# Minibinder interface review: a chalcone isomerase-like protein from Shimia

The target is a chalcone isomerase-like protein from Shimia, possibly one domain of a longer chain. Its site combines aromatic and aliphatic side chains with several arginines.

Target sequence: MQTRLPIRGRMLIMTLSLLLPVAFAAKAKADVAPEVRTVVSQPAELGEGAFRWLGFKVYDAQLFTPGGRGFDWDRPFALQLDYARKVRSEILLRASMDELERMEGARADHGEIRAKLTQCLRDVRPGDRVVSAPRGANTLDFWVNGSKTCRLQHAGIRDRYMAIWLSEDARDQALARQLRGAAG

Starting binder, 70 residues: MWNSTAEGFGFDMEEKKIAAKNLEKLAAKNGVDLTIELDEDGKAKLYYVQDDRNKKILKDLFLFMAIYKE

This is the structural model for those sequences.
């Protein structure tokens, strides 16, 4: 009887130790980039998808929200793009401005937005991580591989720029629905 | 527009050939008979009936690159 109690106690200690490493590993899945943690409290992925050009994956996209809760323009969120190939910043800029003009039409401030985006968008290579996140309705922060590359301030820029991926006017509605957590 | 975009994505010659074939297929699905000829430097020349309908279709397909499906 006495020898079973010590062995049982040791097994409970060993079991607790095994559970602790497993639980810690499961809880410590740090797949959320550090920069996302700076703008979204308790960030979790709401949705994900991929962007392809003529069959070639250009990037994987993830949308992070507080606790992975449903998308709301006025609540914190971060868009993470993980590039699968080289893209020159000139193409990123042209695509962004073309989509902005398609969604809202030509406006007098597009030249100013283009100039500001030129300073924020960088050439990307395979494996690069780009995070963009609003800081209120008129501010976007950008990071490349964890380094903050710019803060863009412009009237309404959150809704106008992030609409490319997240609005009802997004060109790729399947990707937009996936990012917002809907079945694609 | 095709040439500058393919260079901006950093396509090599083999990738340009694949992308060109995929655009030809997508154009045909949308009713445009498109042939793309690549020279030895990888520059593309596009052959199609250049009316306003076809130009608009190709522009929309080219700009809307997220949804190429076999």
């Amino acid at each position: 009887m006495q020898t079973r109690l010590p062995i049982r106690g040791r097994m409970l200690i060993m079991t607790l130790s095994l559970l602790l490493p497993v639980a810690f590993a499961a809880k410590a899945k740090a797949d959320v980039a550090p920069e996302v943690r700076t703008v979204v409290s308790q960030p979790a992925e709401l949705g994900e998808g991929a962007f392809r050009w003529l069959g070639f994956k250009v990037y994987d996209a993830q949308l992070f929200t507080p606790g992975g809760r449903g998308f709301d323009w006025d609540r914190p969120f971060a868009l993470q793009l993980d590039y699968a190939r080289k893209v020159r910043s000139e193409i990123l800029l042209r695509a962004s401005m073309d989509e902005l003009e398609r969604m809202e039409g030509a406006r007098a401030d597009h030249g100013e937005i283009r100039a500001k985006l030129t300073q924020c968008l960088r050439d990307v290579r395979p494996g690069d991580r780009v995070v963009s996140a609003p800081r209120g309705a008129n501010t976007l922060d950008f990071w490349v591989n964890g380094s903050k590359t710019c803060r863009l301030q412009h009237a309404g820029i959150r809704d106008r720029y992030m609409a490319i991926w997240l609005s009802e006017d997004a060109r790729d509605q399947a990707l937009a629905r996936q990012l917002r957590g809907a079945a694609g | 527009m095709w040439n500058s975009t393919a260079e901006g994505f950093g396509f090599d010659m083999e990738e340009k050939k694949i992308a060109a074939k995929n655009l030809e297929k997508l154009a045909a699905k949308n009713g445009v008979d498109l042939t793309i000829e690549l020279d030895e430097d990888g520059k593309a020349k596009l052959y199609y009936v250049q009316d306003d309908r076809n130009k608009k279709i190709l522009k929309d397909l080219f700009l809307f690159m997220a949804i190429y499906k076999e």

On the target, the stretch from F51 to Y59 presents W53, L54, F56 and V58. A loop carrying R85 through R88 leads into a helix bearing I91, R94 and A95, and another loop supplies R171 and D172.

All structures and outcomes here are computed predictions, and none has been tested experimentally. Each candidate makes one or two swaps in the template, the best design up to that point, and is compared with it.

## Helix 1 and the target's R85 to R94 stretch

Flag on F9L: predicted affinity gain. In binder helix 1, F9 lies against target W53, V58 and V87, with a backbone hydrogen bond to R85. Leucine keeps that bond and the W53 contact, trading the valines for packing against R85. The pose shifts, bringing binder W2 onto target W53 and binder F64 onto target F51, so the smaller side chain may let the whole binder settle better. This candidate becomes the template.

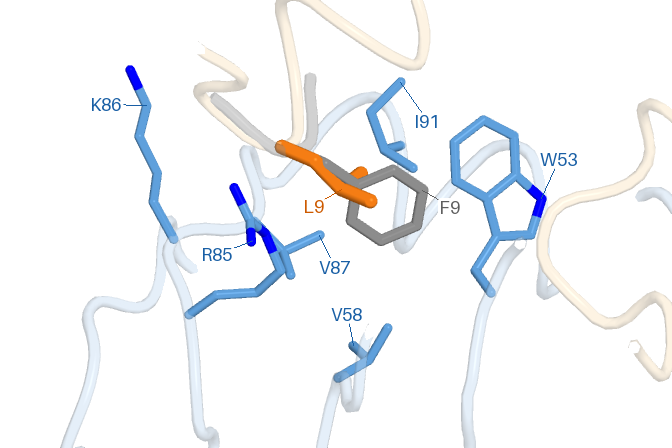
F9L with target W53, V58, R85, K86, V87 and I91, showing the old side chain in gray, the new one in orange and target residues in blue. Dashes in these pictures mark polar contacts in a single prediction; the discussion ignores those that don't recur across predictions.

The G8Y, G10Q variant shows greatly reduced predicted binding. Binder G8 shares a backbone-to-backbone hydrogen bond with target R88, while G10, in the following loop, grazes target R85 and K86. The candidate cannot be placed reliably on the target. Tyrosine may be too bulky for so close an approach, though either swap could be responsible.

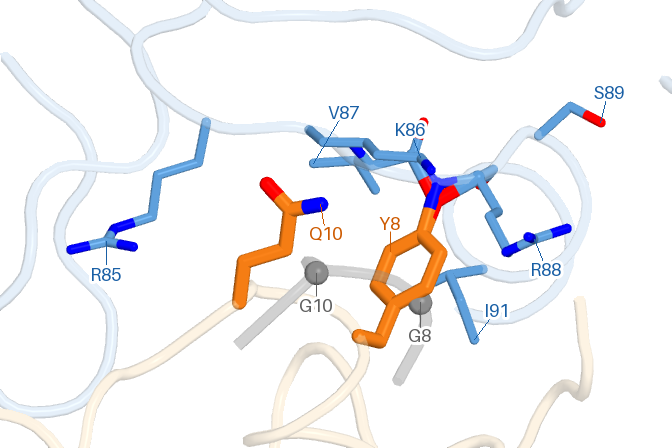
G8Y and G10Q with target R85, K86, V87, R88, S89 and I91.

The G8A, A66G variant of the binder is predicted to lose much of its affinity. A8 meets target R88 and I91 without the backbone bond, and binder loop position 66 gives up its faint contacts with target F51, R52, W53 and R171. The pose shifts, and binder L9 exchanges its packing on target R85 for V87. Crowding by the new methyl group or a looser loop could each contribute.

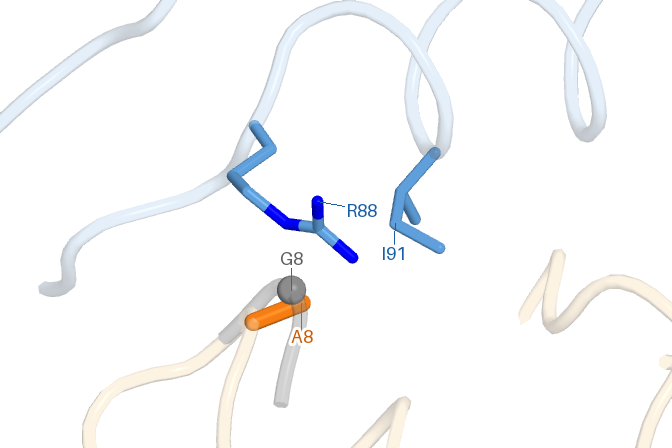
G8A with target R88 and I91.

Flag on M1R with I18E: little predicted change in affinity. At the binder's N-terminus, M1 only brushes target R94. Arginine makes a salt bridge to target D98 but also lies against the like-charged R94, effects that may cancel. In helix 2, position 18 contacts target F56 as either residue. Binder F64 adds a backbone hydrogen bond to target W53, with no evident net benefit, and neither swap is kept.

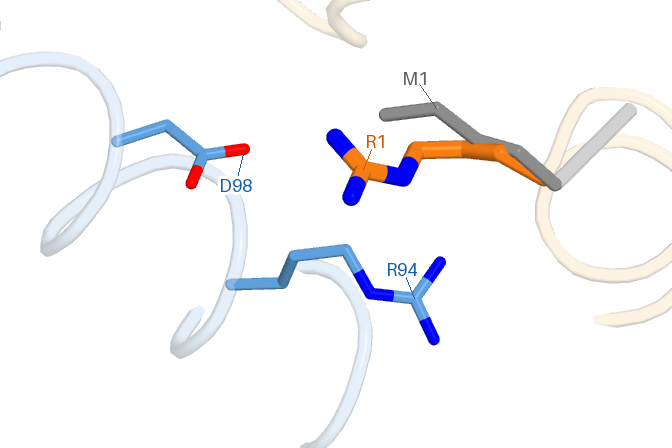
M1R with target R94 and D98.

The E7L variant shows reduced binding in the prediction. Both side chains at this helix 1 position only skim target K86, but the pose moves and binder L9 stops packing against target R85. A negative charge may suit this basic stretch of the target, although the direct contacts do not explain the loss.

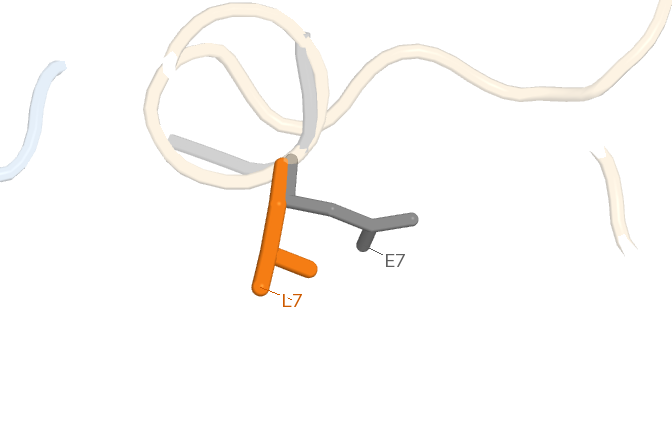
E7L, with the old binder laid onto the new pose and no target residue near enough to draw.

## Helix 1 and the binder's C-terminal loop

The S4E, L63S variant of the binder gains predicted affinity. In helix 1, S4 hardly reaches target I91 and R94, whereas the longer, acidic E4 forms a salt bridge with R94. In the C-terminal loop, L63 rests against the charged target residues D98 and R171. Serine instead hydrogen-bonds to R171 and retains the backbone bond to target W53. Binder D60 also gains a salt bridge to R171. Both swaps plausibly suit their charged surroundings, and both enter the template with their contributions unresolved.

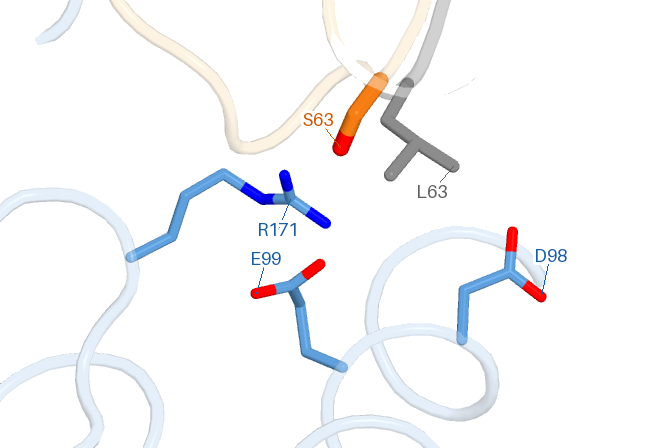
L63S with target D98, E99 and R171.

Flag on E4S with F64W: predicted affinity loss. Serine reduces the salt bridge with target R94 to a hydrogen bond. Binder F64 fills a hydrophobic pocket formed by target F51, W53, V58, V87, I91 and A95, while tryptophan keeps only a glancing contact with W53. The larger ring appears not to fit, though the missing salt bridge may also matter.

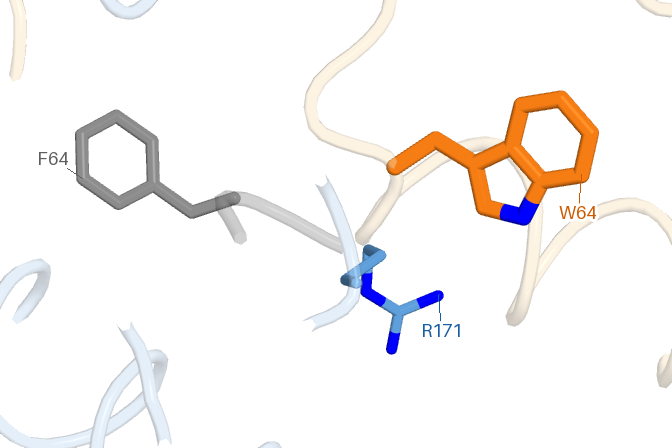
F64W with target R171, the old binder laid onto the new pose.

The G8Q, Y68W variant shows much weaker modelled binding. Q8 presses against target R88 and I91 and lacks glycine's backbone bond. Binder loop residue 68 moves from target L54 and G55 to F51, Y59, I164 and W165. Three other polar links disappear: binder T5 to target R94, binder D60 to target R171, and the backbone bond from binder S63 to target W53. The new aromatic contacts apparently cannot offset the disruption, whichever swap causes it.

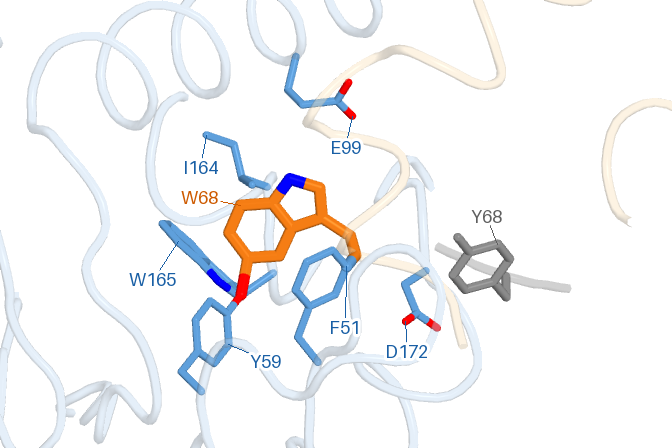
Y68W with target F51, Y59, E99, I164, W165 and D172, the old binder laid onto the new pose.

The M1D, G8V variant of the binder is expected to lose affinity sharply. D1 finds no stable partner, where M1 has just a marginal contact with target R94. V8 replaces the backbone bond with packing against target R88 and I91. Binder T5 loses its hydrogen bond to R94, and binder L9 its packing against target R85. Since position 1 touches so little, the branched valine is the likelier cause.

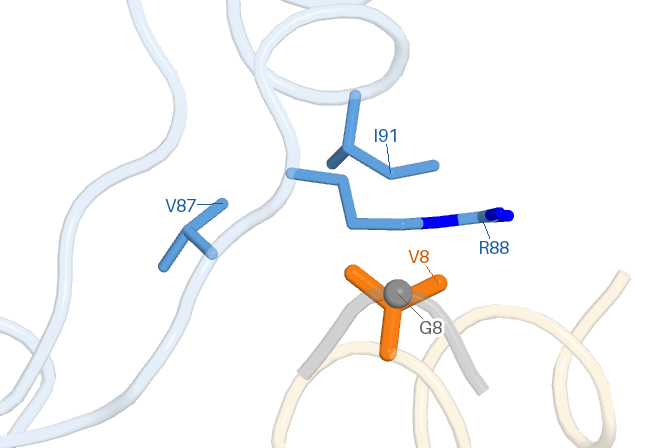
G8V with target V87, R88 and I91.

## The target's W53 to F56 ridge and the R171 edge

Flag on F11M with F62M: predicted affinity gain. In the loop after binder helix 1, M11 retains phenylalanine's contacts with target W53 and F56 but drops R85. In helix 3, position 62 goes from scarcely touching W53 to making a backbone hydrogen bond with it, and binder A19 now reaches F56. Flexible methionines may fit around this ridge more easily than rigid rings. Neither swap is tested alone, and both join the template.

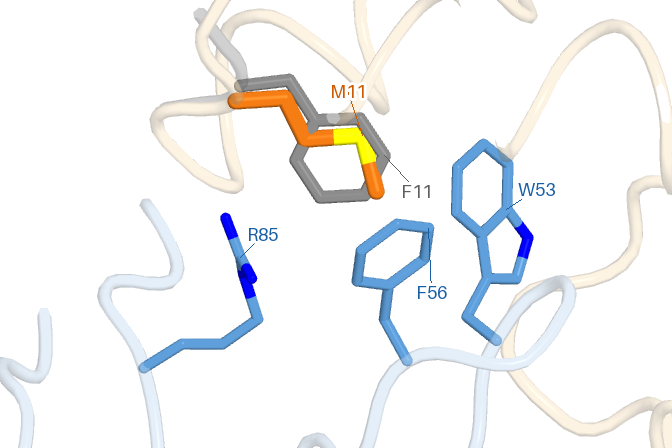
F11M with target W53, F56 and R85.

The I18T variant shows essentially unchanged predicted binding. Threonine sits against target F56 as isoleucine does. Together with the earlier glutamate, this suggests that the helix 2 position tolerates polar side chains. The template keeps I18.

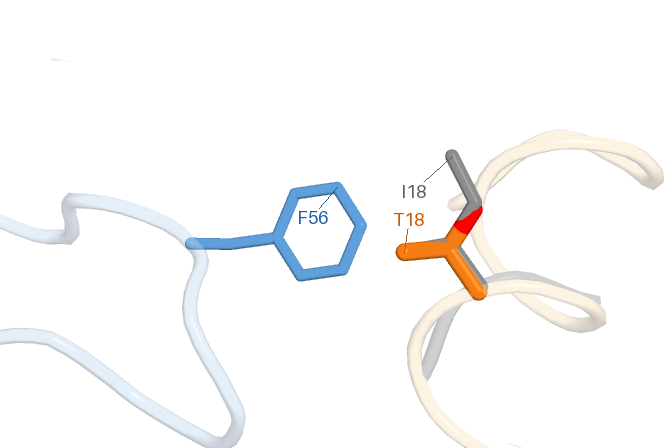
I18T with target F56.

The L23W, F64M variant of the binder loses computed affinity. In helix 2, W23 contacts target L54 just as leucine does. M64 stays in the hydrophobic pocket but no longer reaches target F51. Binder M62 also loses its backbone bond to target W53, and binder M65 leaves target R171. Methionine may fill the pocket less completely than a phenyl ring, but the added bulk at 23 cannot be ruled out.

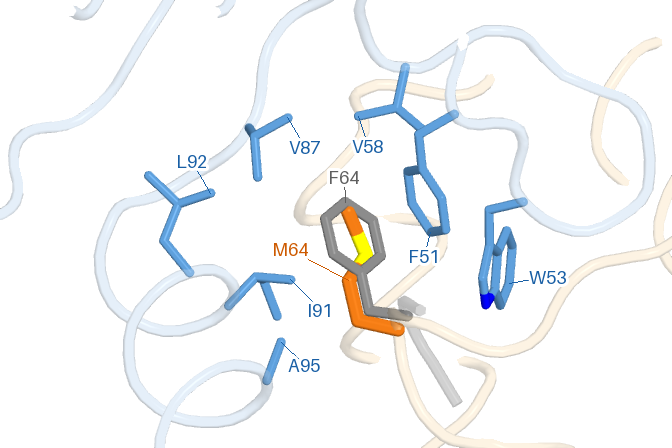
F64M with target F51, W53, V58, V87, I91, L92 and A95.

Flag on A19W: large predicted affinity loss. The small helix 2 alanine nestles against target L54 and F56. Tryptophan touches both and adds target W53, but binder W2 loses its own contact with W53, and binder M65 comes off target I164 and R171. This single swap suggests that a large ring here displaces other parts of the interface.

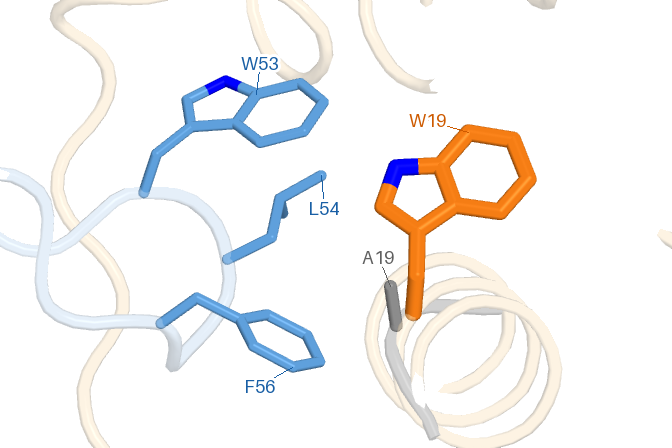
A19W with target W53, L54 and F56.

The E15D, S63N variant shows strongly reduced predicted binding. In helix 2, D15 preserves both the packing against target F56 and the salt bridge to R85. N63 still lies against target R171, but its hydrogen bond moves to target E99. Packing is lost between binder L9 and R85 and between binder M65 and R171. The shorter acid may reposition R85, though these modest changes do not fully account for so large a drop.

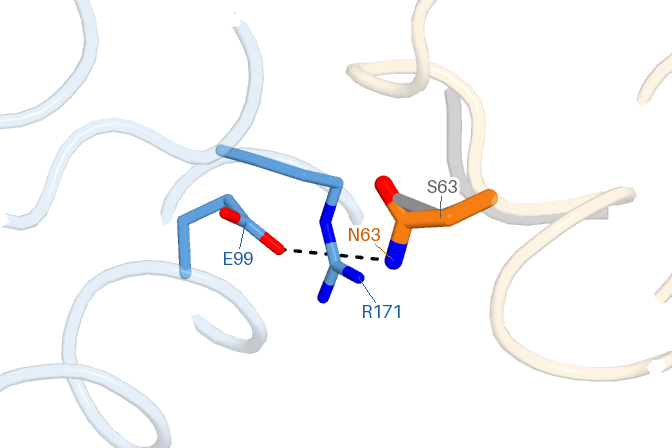
S63N with target E99 and R171.

The E15T, A66W variant of the binder is predicted to lose affinity. Neutral T15 keeps the contact with target F56 but cannot form the R85 salt bridge. Where A66 lightly touches target F51, R52 and R171, tryptophan leans on R171, which binder M65 no longer contacts. Binder L9 picks up target V87. The lost charge pair is a plausible cost, but it is not separated from the added loop bulk.

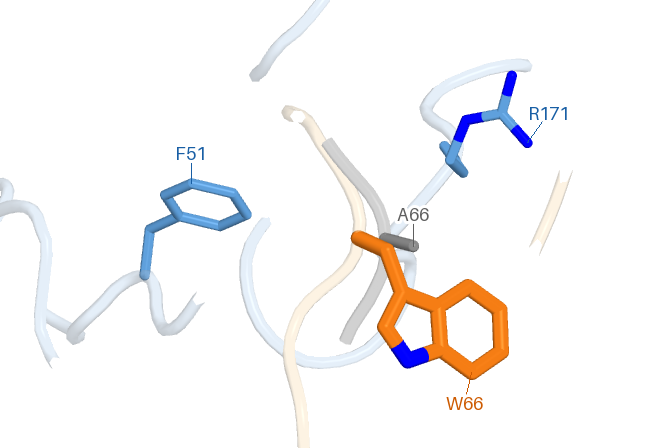
A66W with target F51 and R171.

## Helix 1 against target R88, I91 and W53

Flag on G8A with D60H: predicted affinity loss. Here A8 keeps the backbone bond to target R88 while touching I91, so alanine does not always break that bond. In helix 3, H60 replaces the salt bridge to target R171 with a hydrogen bond and packing. Binder W2, E4 and L9 gain packing against target L54, R94 and V87, respectively. Tight space at 8 or the lost charge at 60 may outweigh those additions.

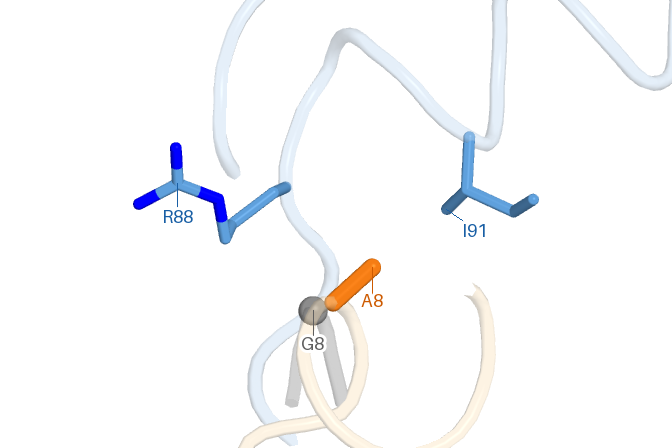
G8A with target R88 and I91.

The L9Y variant shows far weaker predicted binding. Tyrosine keeps the contact with target W53 and the backbone bond to R85, but trades packing against R85 for V58 and V87, as the original phenylalanine does. Binder F64 gains target L92 and loses W53. Both aromatic residues fare worse than leucine, possibly because a ring at 9 intrudes on the pocket that F64 uses.

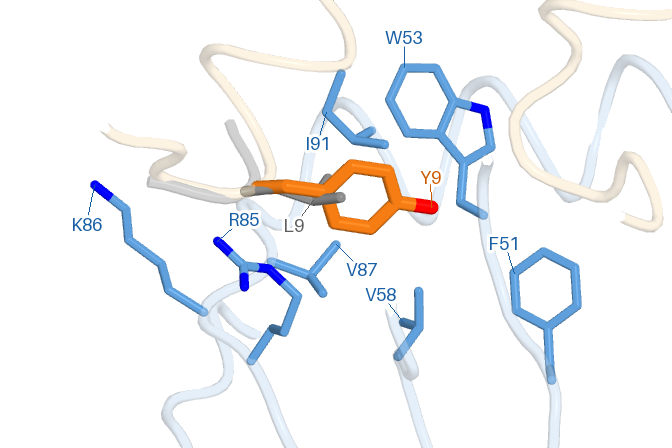
L9Y with target F51, W53, V58, R85, K86, V87 and I91.

The W2F variant of the binder gains a large amount of predicted affinity. Near the start of helix 1, W2 contacts target W53, while phenylalanine reaches both W53 and L54. The compact, nonpolar ring may sit more snugly on the ridge. Binder M65 loses target R171 here too, so that loss alone is unlikely to explain the earlier declines. The swap is kept.

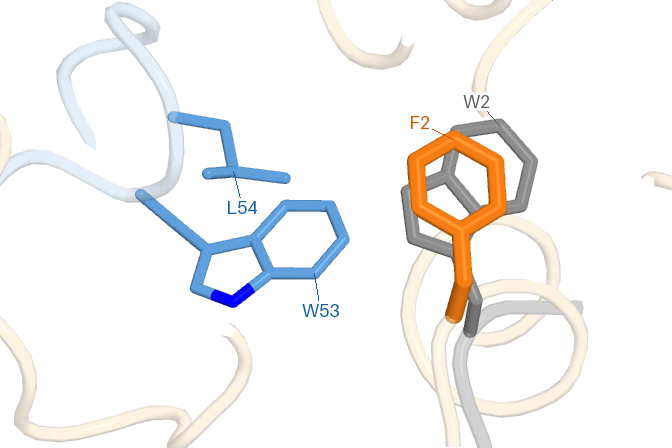
W2F with target W53 and L54.

## The whole interface

The best design overall carries W2F, S4E, F9L, F11M, F62M and L63S. It is predicted to bind far better than the starting binder, and its interface is modelled with confidence.

Final sequence: MFNETAEGLGMDMEEKKIAAKNLEKLAAKNGVDLTIELDEDGKAKLYYVQDDRNKKILKDLMSFMAIYKE

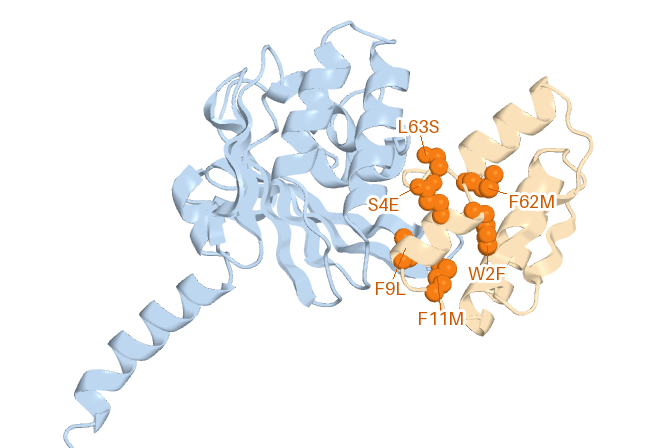
The final complex, with the target in pale blue, the binder in pale orange and side chains that differ from the start as orange spheres.

The predictions favor moderately sized hydrophobic side chains around target W53, L54 and F56. Single swaps give the clearest evidence, supporting phenylalanine over tryptophan at binder position 2, leucine over phenylalanine or tyrosine at 9, and alanine over tryptophan at 19. Methionines at 11 and 62 are favored as a pair. Binder N22 hydrogen-bonds to the backbone of target L54 and binder L23 packs against that residue, while position 18 appears tolerant. Binder F64 seems the best fit for the pocket between target F51 and A95, although its alternatives come only in double swaps.

Around this core, the predictions favor polar partners for the target's arginines: binder E4 and T5 for R94, binder E15 for R85, and binder D60 and S63 for R171. They also favor glycine at binder position 8, where the backbone meets target R88. Every candidate with a side chain there fares worse, though each carries a second swap.

The changes to avoid, on these predictions, are a side chain at binder position 8, an aromatic ring at 9, tryptophan at 19 or 64, and removal of the acids that pair with the target's arginines. A bulky residue that makes new contacts is not favored when it dislodges those the binder already has.